A tyrosine on a helix of gpK, the lambda tail fibre assembly protein, marked one end of the target site, offering a ring to pack against and a hydroxyl for hydrogen bonds.

Target sequence: MSYFYSKTTGGFYPEAMKSDYPDWPADAIPVKDSDYEQLFEGQAKGKIITANESGYPVLSDPPPPTQEQLLAAAEYKRSKLMAEATQTIDTLQDAVDLDMATDDEKQSLASWKKYRVLLSRVDCTKPTWPERPD

Starting design, a 91-residue minibinder: SEIFERVRAYARENPREVKLILHVSKKIPEEDVRAVFREYGVKVLEVEPKREYVEFYVGMNPGVVPDVARVLRNLFYVYGVGFPRLLPPLQ

Structure prediction before any mutation:
Amino acid sequence: MSYFYSKTTGGFYPEAMKSDYPDWPADAIPVKDSDYEQLFEGQAKGKIITANESGYPVLSDPPPPTQEQLLAAAEYKRSKLMAEATQTIDTLQDAVDLDMATDDEKQSLASWKKYRVLLSRVDCTKPTWPERPD
Amino acid sequence: SEIFERVRAYARENPREVKLILHVSKKIPEEDVRAVFREYGVKVLEVEPKREYVEFYVGMNPGVVPDVARVLRNLFYVYGVGFPRLLPPLQ
């Protein structure tokens, strides 16, 4: 058993460092090494770690997002979509500037520019996402 | 254990810093996580990759812990992964 878990603190504590904790939790219980691995693999895939009735750590579904999390996610999504649009536009614009663009590429450039303008206007508190051109 | 010895040595030299282990899903681009670390002055002491996640051993000023926790929780939510409570394992 390499780790202990405390329901009270919600934390995992390495046994190897027990003497380094001034306040080792009184409710700390040993966690099987295989369970420790599975818990953090499940967390990496979208679950959260909570205590069962015995104080042992288990995987659970995550709680609903907060308004702050929803706003942050929308802002992050807009930022990523803006970057993708800019990369696509820059390539298409280079082809136009070099007189190498096909008619389809010229039409695509216009569609991507419109899309980027609409992205810049998304209200991240109530997001409505423009349709991605193809 | 050699990682813990190095963390202990760091803790002795930096007794006012919070030291903890962050379990960061490999679904999250490492550069996004390190950008948060740079913004808040979080020092990476050791890195131990696992199958689905990376263990980051970090040190930081106690005053930034709530902000770092909030920002990382939001980042993890964006990538659809769970975020454990940031509690210092050495404090």

That tyrosine, Y76, lay against the binder's second and third helices. The binder's strands covered the target's F40, E41 and A44, and its first helix reached M17 and D20. All structures and all gains, losses and ties here were computed, not measured.

## Step 1: E52->P and Y77->F

Set against the starting design, the E52->P, Y77->F variant was predicted to bind far worse. Binder F77 kept the tyrosine's packing on the target's P65, Q69 and A73, but P52 lost the glutamate's contact with target K45. Binder S25 also let go of target A44. Proline may have strained its loop, though neither edit was tested alone.

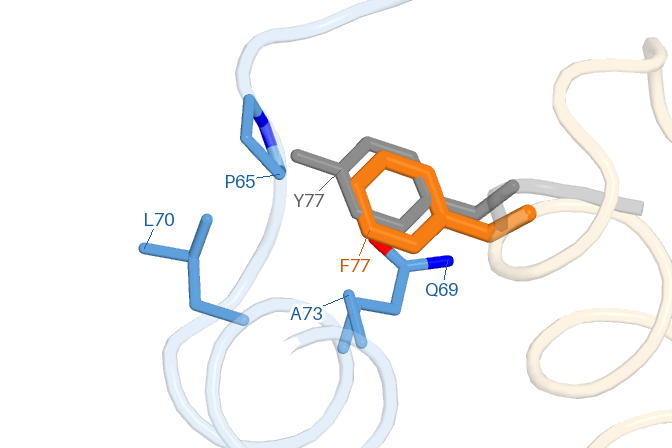
Y77->F by target P65, Q69, L70 and A73, with the old side chain gray, the new one orange and target residues blue. These views use one predicted model apiece and draw its polar contacts as dashes; some don't hold up in repeat predictions, and the text doesn't count them.

## Step 2: K27->E

K27->E, in a loop bordering the interface, strongly disfavored predicted binding. The lysine had only grazed the target's A44 and K45. The glutamate met target A73 and formed a salt bridge with target K77, in a different pose. Reversing the charge may have drawn the binder into a poorer fit.

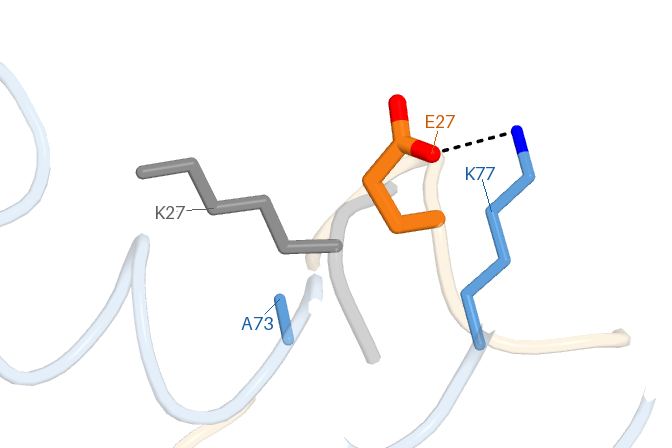
K27->E near target A73 and K77, with the old binder laid onto the new pose.

## Step 3: R8->I

Once R8->I was introduced, the design became a much weaker binder in the prediction. From the first helix, the arginine had hydrogen-bonded to the backbone of target A16, packed on M17 and D20, and formed a salt bridge with D20. Isoleucine, shorter and nonpolar, held no lasting contact, which suggested that this position needed reach and polar groups.

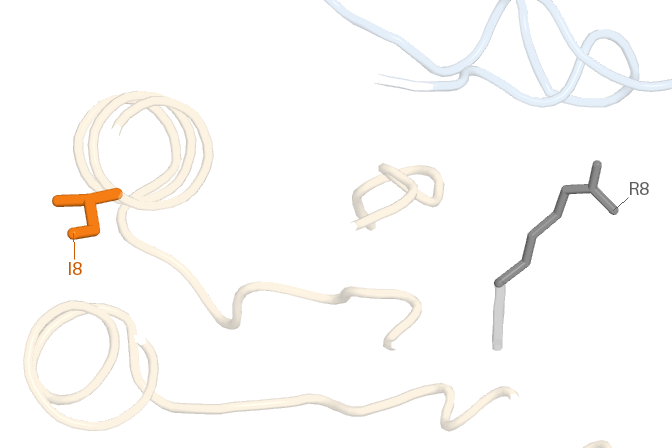
R8->I, with the old binder laid onto the new pose and no target residue close enough to draw.

## Step 4: F83->H

With F83->H swapped in, modelled binding ended up much like that of the starting design. On the fourth strand, the phenylalanine had brushed target Q43, and the histidine brushed I48 and Q69 instead. Neither ring seemed to contribute much.

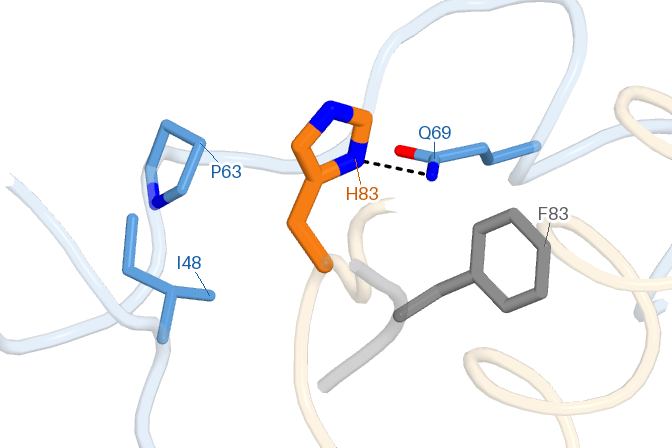
F83->H near target I48, P63 and Q69, with the old binder laid onto the new pose.

## Step 5: L75->F

The L75->F variant was indistinguishable from the starting design in predicted binding. The larger side chain on the third helix packed on target Y76, which leucine had hardly reached. Contacts were gained elsewhere too, but binder R70 lost its salt bridge to target E68 and binder Y79 its hydrogen bond to Y76, perhaps cancelling any benefit.

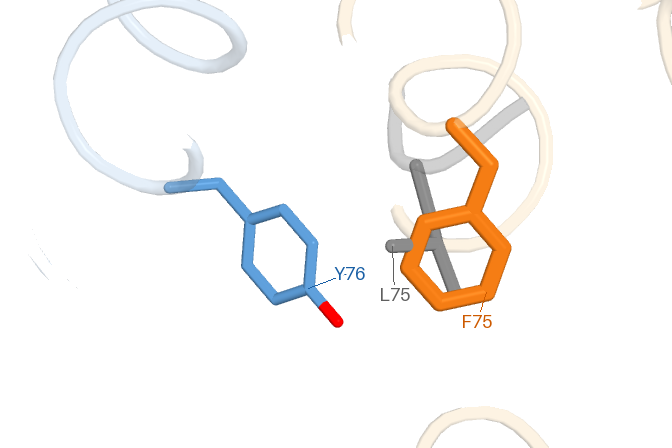
L75->F beside target Y76.

## Step 6: R8->M, L75->F and F83->E

Together, R8->M, L75->F and F83->E heavily disfavored computed binding. The variant could not be placed reliably on the target, so its contacts were unknown. Methionine cannot reproduce arginine's salt bridge to target D20, making it a suspect after step 3, but the new charge at binder position 83 could also have mattered.

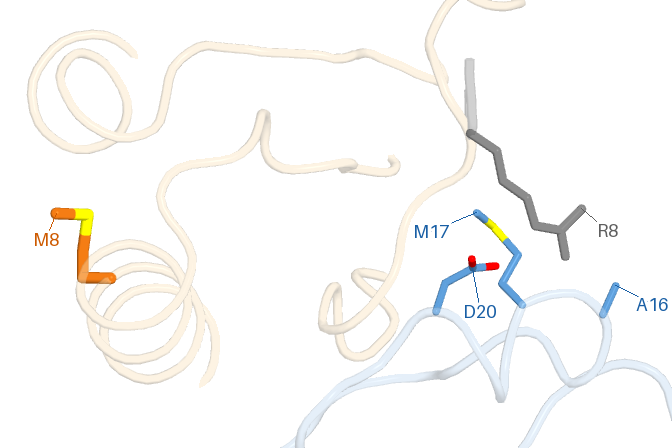
R8->M near target A16, M17 and D20, with the variant laid onto the earlier design's pose.

## Step 7: P29->D and R85->H

Once P29->D and R85->H were introduced, the binder was predicted to bind more tightly, and this became the best design so far. The loop proline had made no lasting contact, whereas D29 formed a salt bridge with target K80. On the fourth strand, R85 had skimmed target T9, and H85 had no regular partner. The pose shifted, and binder D32 and F76 now packed on target Y76. The new charge pair was a plausible cause, although the edits were not separated.

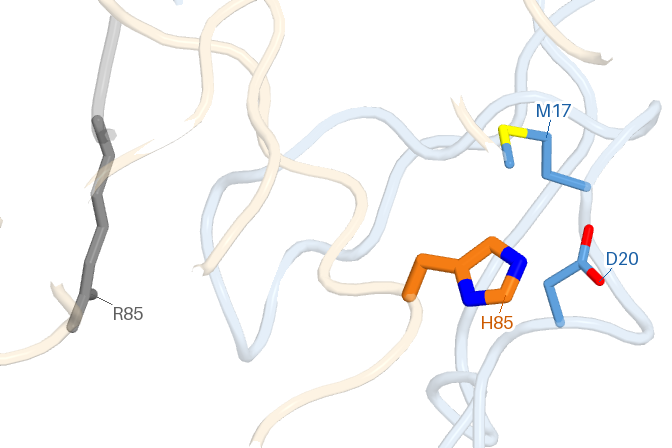
R85->H near target M17 and D20, with the old binder laid onto the new pose.

## Step 8: R16->D, Y53->R and P84->T

Swapping in R16->D, Y53->R and P84->T gave a stronger predicted binder, and all three were carried forward. Binder position 16 stayed clear of the target. On the third strand, Y53 had packed on target F40 and E41. R53 kept the F40 contact and formed salt bridges with E37 and E41, while binder K50 also paired with E37.

On the fourth strand, P84 had lacked a stable contact. T84 nestled against the target's Y3, F12 and Y36 and hydrogen-bonded to Y36. Both interface edits looked well matched to their surroundings, but their shares of the gain were unknown.

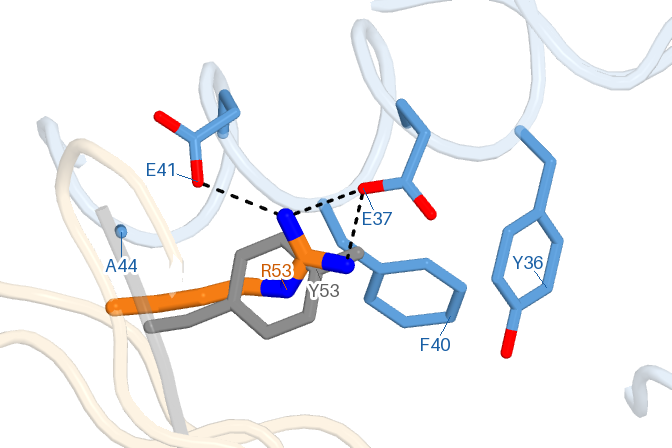
Y53->R by target Y36, E37, F40, E41 and A44.

## Step 9: R38->E

Compared with the best design so far, the R38->E variant showed about the same modelled binding and was not kept. Neither side chain on the second helix engaged the target, which probably explained why a charge reversal was tolerated.

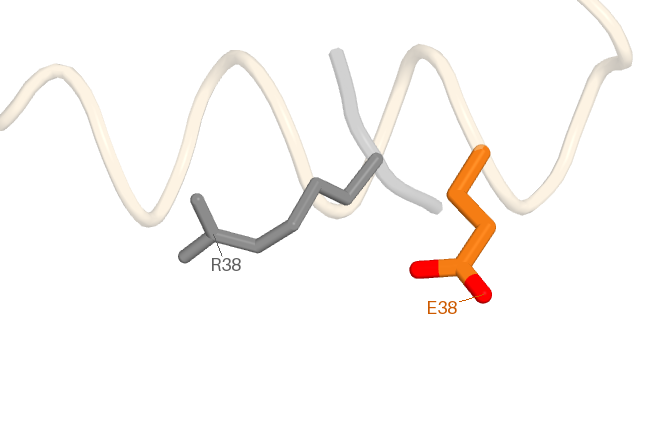
R38->E, with no target residue close enough to draw.

## Step 10: L20->I

L20->I, in the binder's first strand, had a neutral influence on predicted binding and was dropped. It exchanged similar hydrophobic side chains, neither in regular contact with the target.

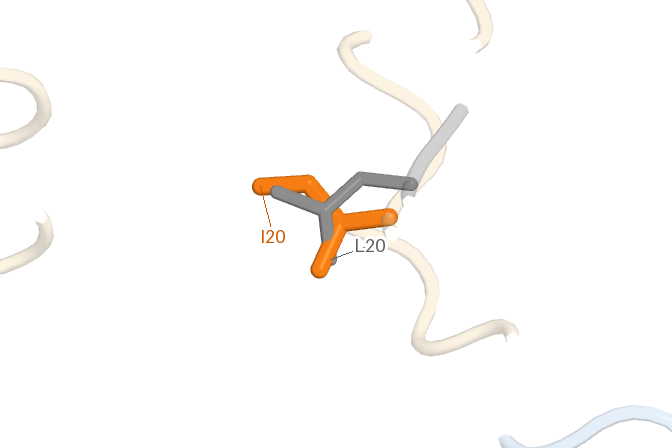
L20->I, with no target residue near enough to show.

## Step 11: V7->Y and R53->K

Once V7->Y and R53->K were introduced, the design became a weaker binder in the model. V7, on the first helix, had packed on target M17, and the bulkier tyrosine did not. K53 still lay on target F40 but lost the salt bridges to E37 and E41, and binder K50 lost E37 too. Arginine's broad guanidinium group may span these glutamates better than lysine's amine, though either edit could have caused the decline.

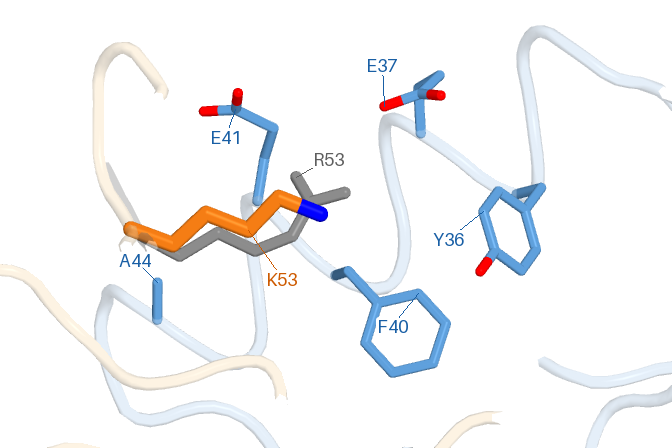
R53->K by target Y36, E37, F40, E41 and A44.

## Step 12: D29->E

With D29->E swapped in, the binder was expected to bind about as well as the best design so far, which stayed in place. Both acids formed the salt bridge with target K80, so the loop apparently accommodated either length.

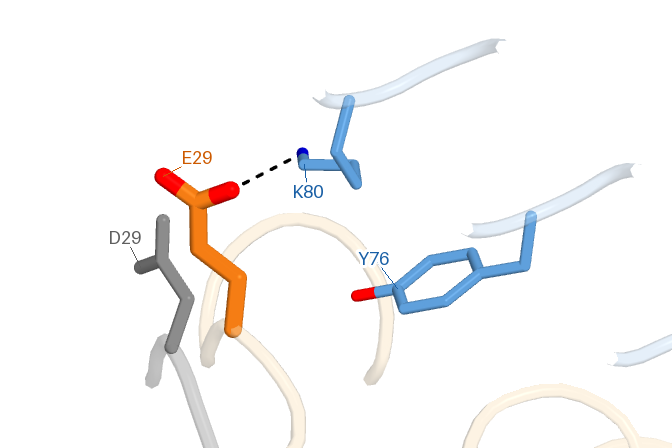
D29->E near target Y76 and K80.

## Step 13: R51->Y and E52->A

The R51->Y, E52->A variant was on a par with the best design so far in computed binding and was not adopted. Binder position 51 only brushed target E41 with either side chain. A52 gave up the glutamate's packing on E41 but removed its like-charge clash there, keeping the backbone hydrogen bond to E41 and the contact with target K45. The loop's backbone may have mattered more than these side chains.

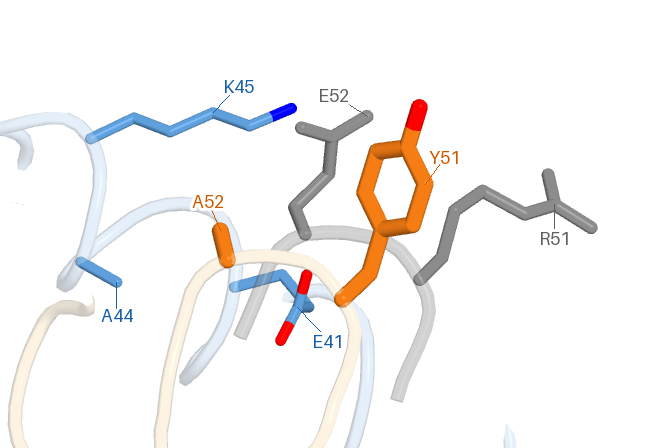
E52->A and R51->Y near target E41, A44 and K45.

## Step 14: T84->L

T84->L, within the interface, disfavored predicted binding. Leucine packed on the same target residues, Y3, F12 and Y36, but had no hydroxyl to bond with Y36. Next door, binder H85 lost side-chain contacts with target G11, F12 and Y13, and new contacts farther along the strand did not compensate. Threonine's small size and hydroxyl both appeared useful.

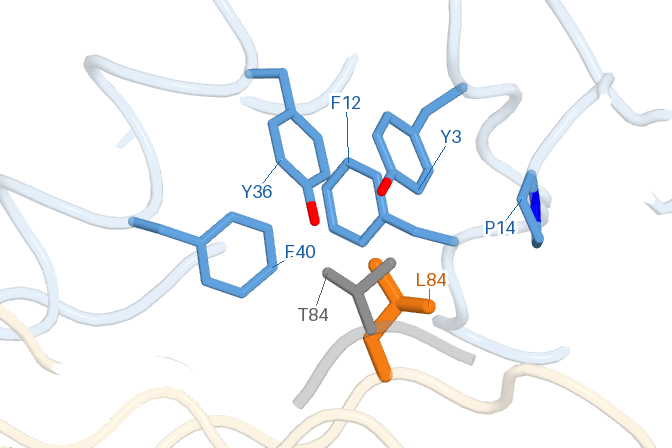
T84->L among target Y3, F12, P14, Y36 and F40.

## Step 15: L75->R

Once L75->R was introduced, the binder became tighter in the prediction, and the edit was kept. Leucine by now packed on target Y76, and arginine did likewise, while binder H85 lost a hydrogen bond to target Y13. These contacts did not explain the gain. A cation beside an aromatic ring can be favorable, which might have distinguished arginine from the phenylalanine tried in step 5.

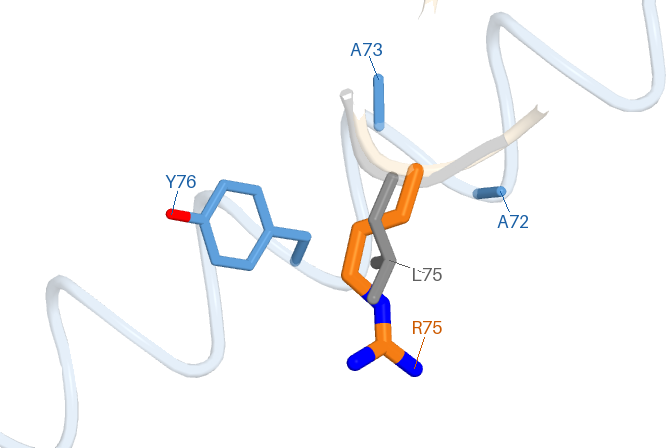
L75->R near target A72, A73 and Y76.

## Step 16: F4->L, R75->Y and L86->Q

Swapping in F4->L, R75->Y and L86->Q left a far weaker predicted binder. F4, on the first helix, had packed on the target's P14, A16 and M17, whereas the smaller leucine made only glancing contact. Y75 merely skimmed target Y76, and Q86 lost the backbone hydrogen bond to target Y21. The interface loosened at each edited position, so none could be singled out.

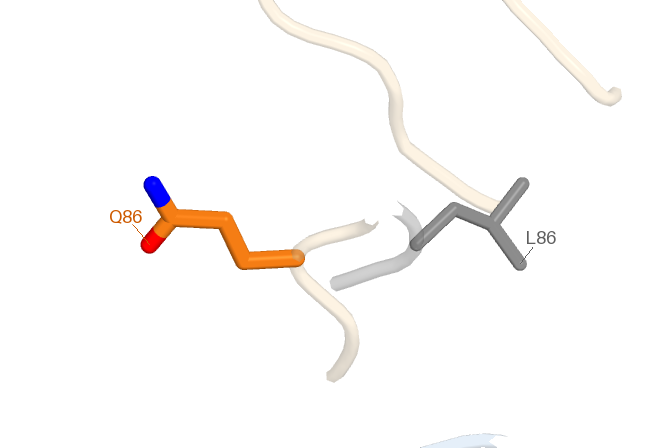
L86->Q, with the old binder laid onto the new pose and no target residue close enough to draw.

## Step 17: F83->Y

Set against the best design so far, the F83->Y variant had similar predicted binding and was not retained. Phenylalanine lightly touched target F12 and F40, and tyrosine added faint contacts with T9, G10 and G11. As in step 4, the choice of ring seemed unimportant.

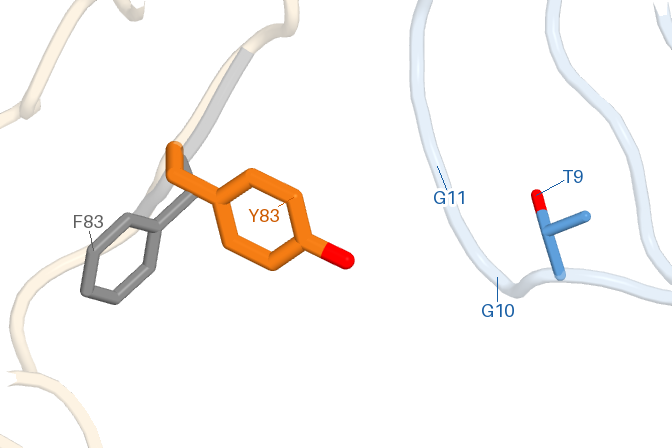
F83->Y near target T9, G10 and G11.

## Step 18: Y79->D and H85->N

Y79->D with H85->N had a neutral influence on modelled binding, and neither was kept. Binder position 79 stayed on the fringe of target Q43 and A44. N85 lost histidine's packing on target G11 and F12 but kept the Y13 contact and the backbone pairing with F12, adding a side-chain hydrogen bond to that backbone. The preserved pairing may explain the tolerance.

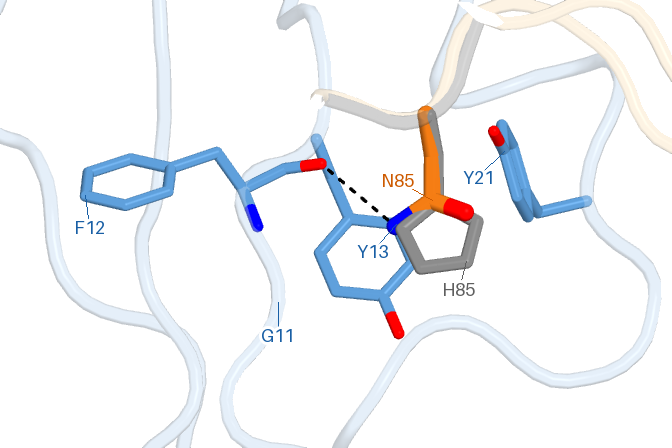
H85->N by target G11, F12, Y13 and Y21.

## Step 19: Y77->D

Once Y77->D was introduced, the design was predicted to bind more weakly. The tyrosine on the third helix had covered the target's P65, Q69 and A73. Aspartate offered only a hydrogen bond to Q69, and binder N74 lost its packing there. A small charged group was probably a poor substitute for a ring on this partly nonpolar patch.

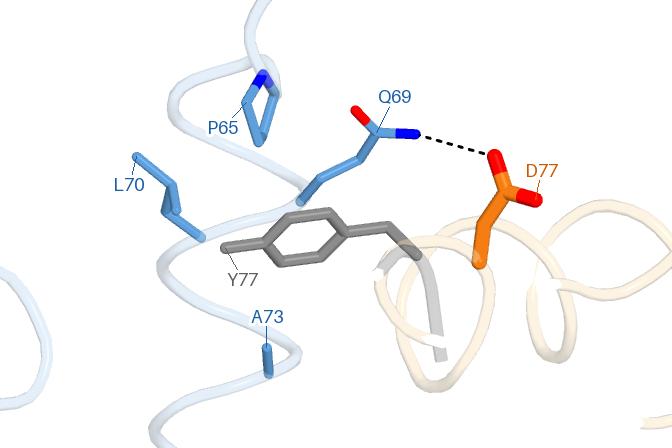
Y77->D by target P65, Q69, L70 and A73.

## What the predictions favor

The best design overall came from step 15 and carried R16->D, P29->D, Y53->R, L75->R, P84->T and R85->H. It was predicted to bind far better than the start, with a confidently modelled interface.

Final design: SEIFERVRAYARENPDEVKLILHVSKKIDEEDVRAVFREYGVKVLEVEPKRERVEFYVGMNPGVVPDVARVLRNRFYVYGVGFTHLLPPLQ

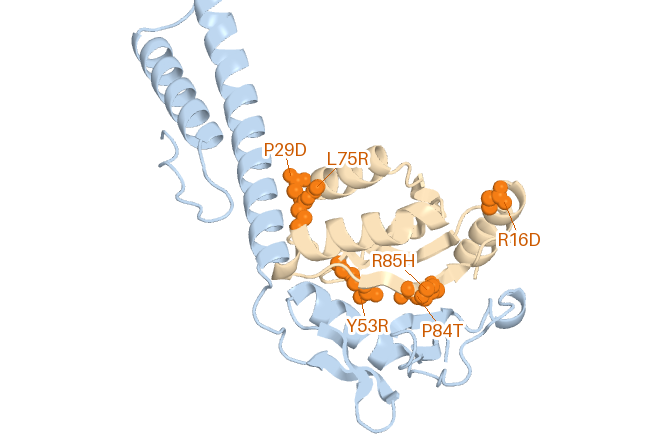
The final complex, with the target pale blue, the binder pale orange and side chains that differ from the start as orange spheres.

The predictions favored a binder that met the target's charges: R8 against D20, R53 against E37 and E41, and either acid at position 29 against K80. They also favored a small hydroxyl-bearing residue at binder position 84 for target Y36, arginine at 75 beside target Y76, and a ring at 77 over target P65, Q69 and A73. Binder F4 on target P14, A16 and M17, and the backbone pairing of binder position 85 with target F12, looked worth preserving.

Binder positions 20, 38, 51 and 83 accepted some variation. The edits to avoid were R8->I, K27->E, Y77->D and T84->L, each of which weakened predicted binding alone. Proline at 52, lysine at 53 and leucine at 4 were also suspect, though they were seen only alongside other edits.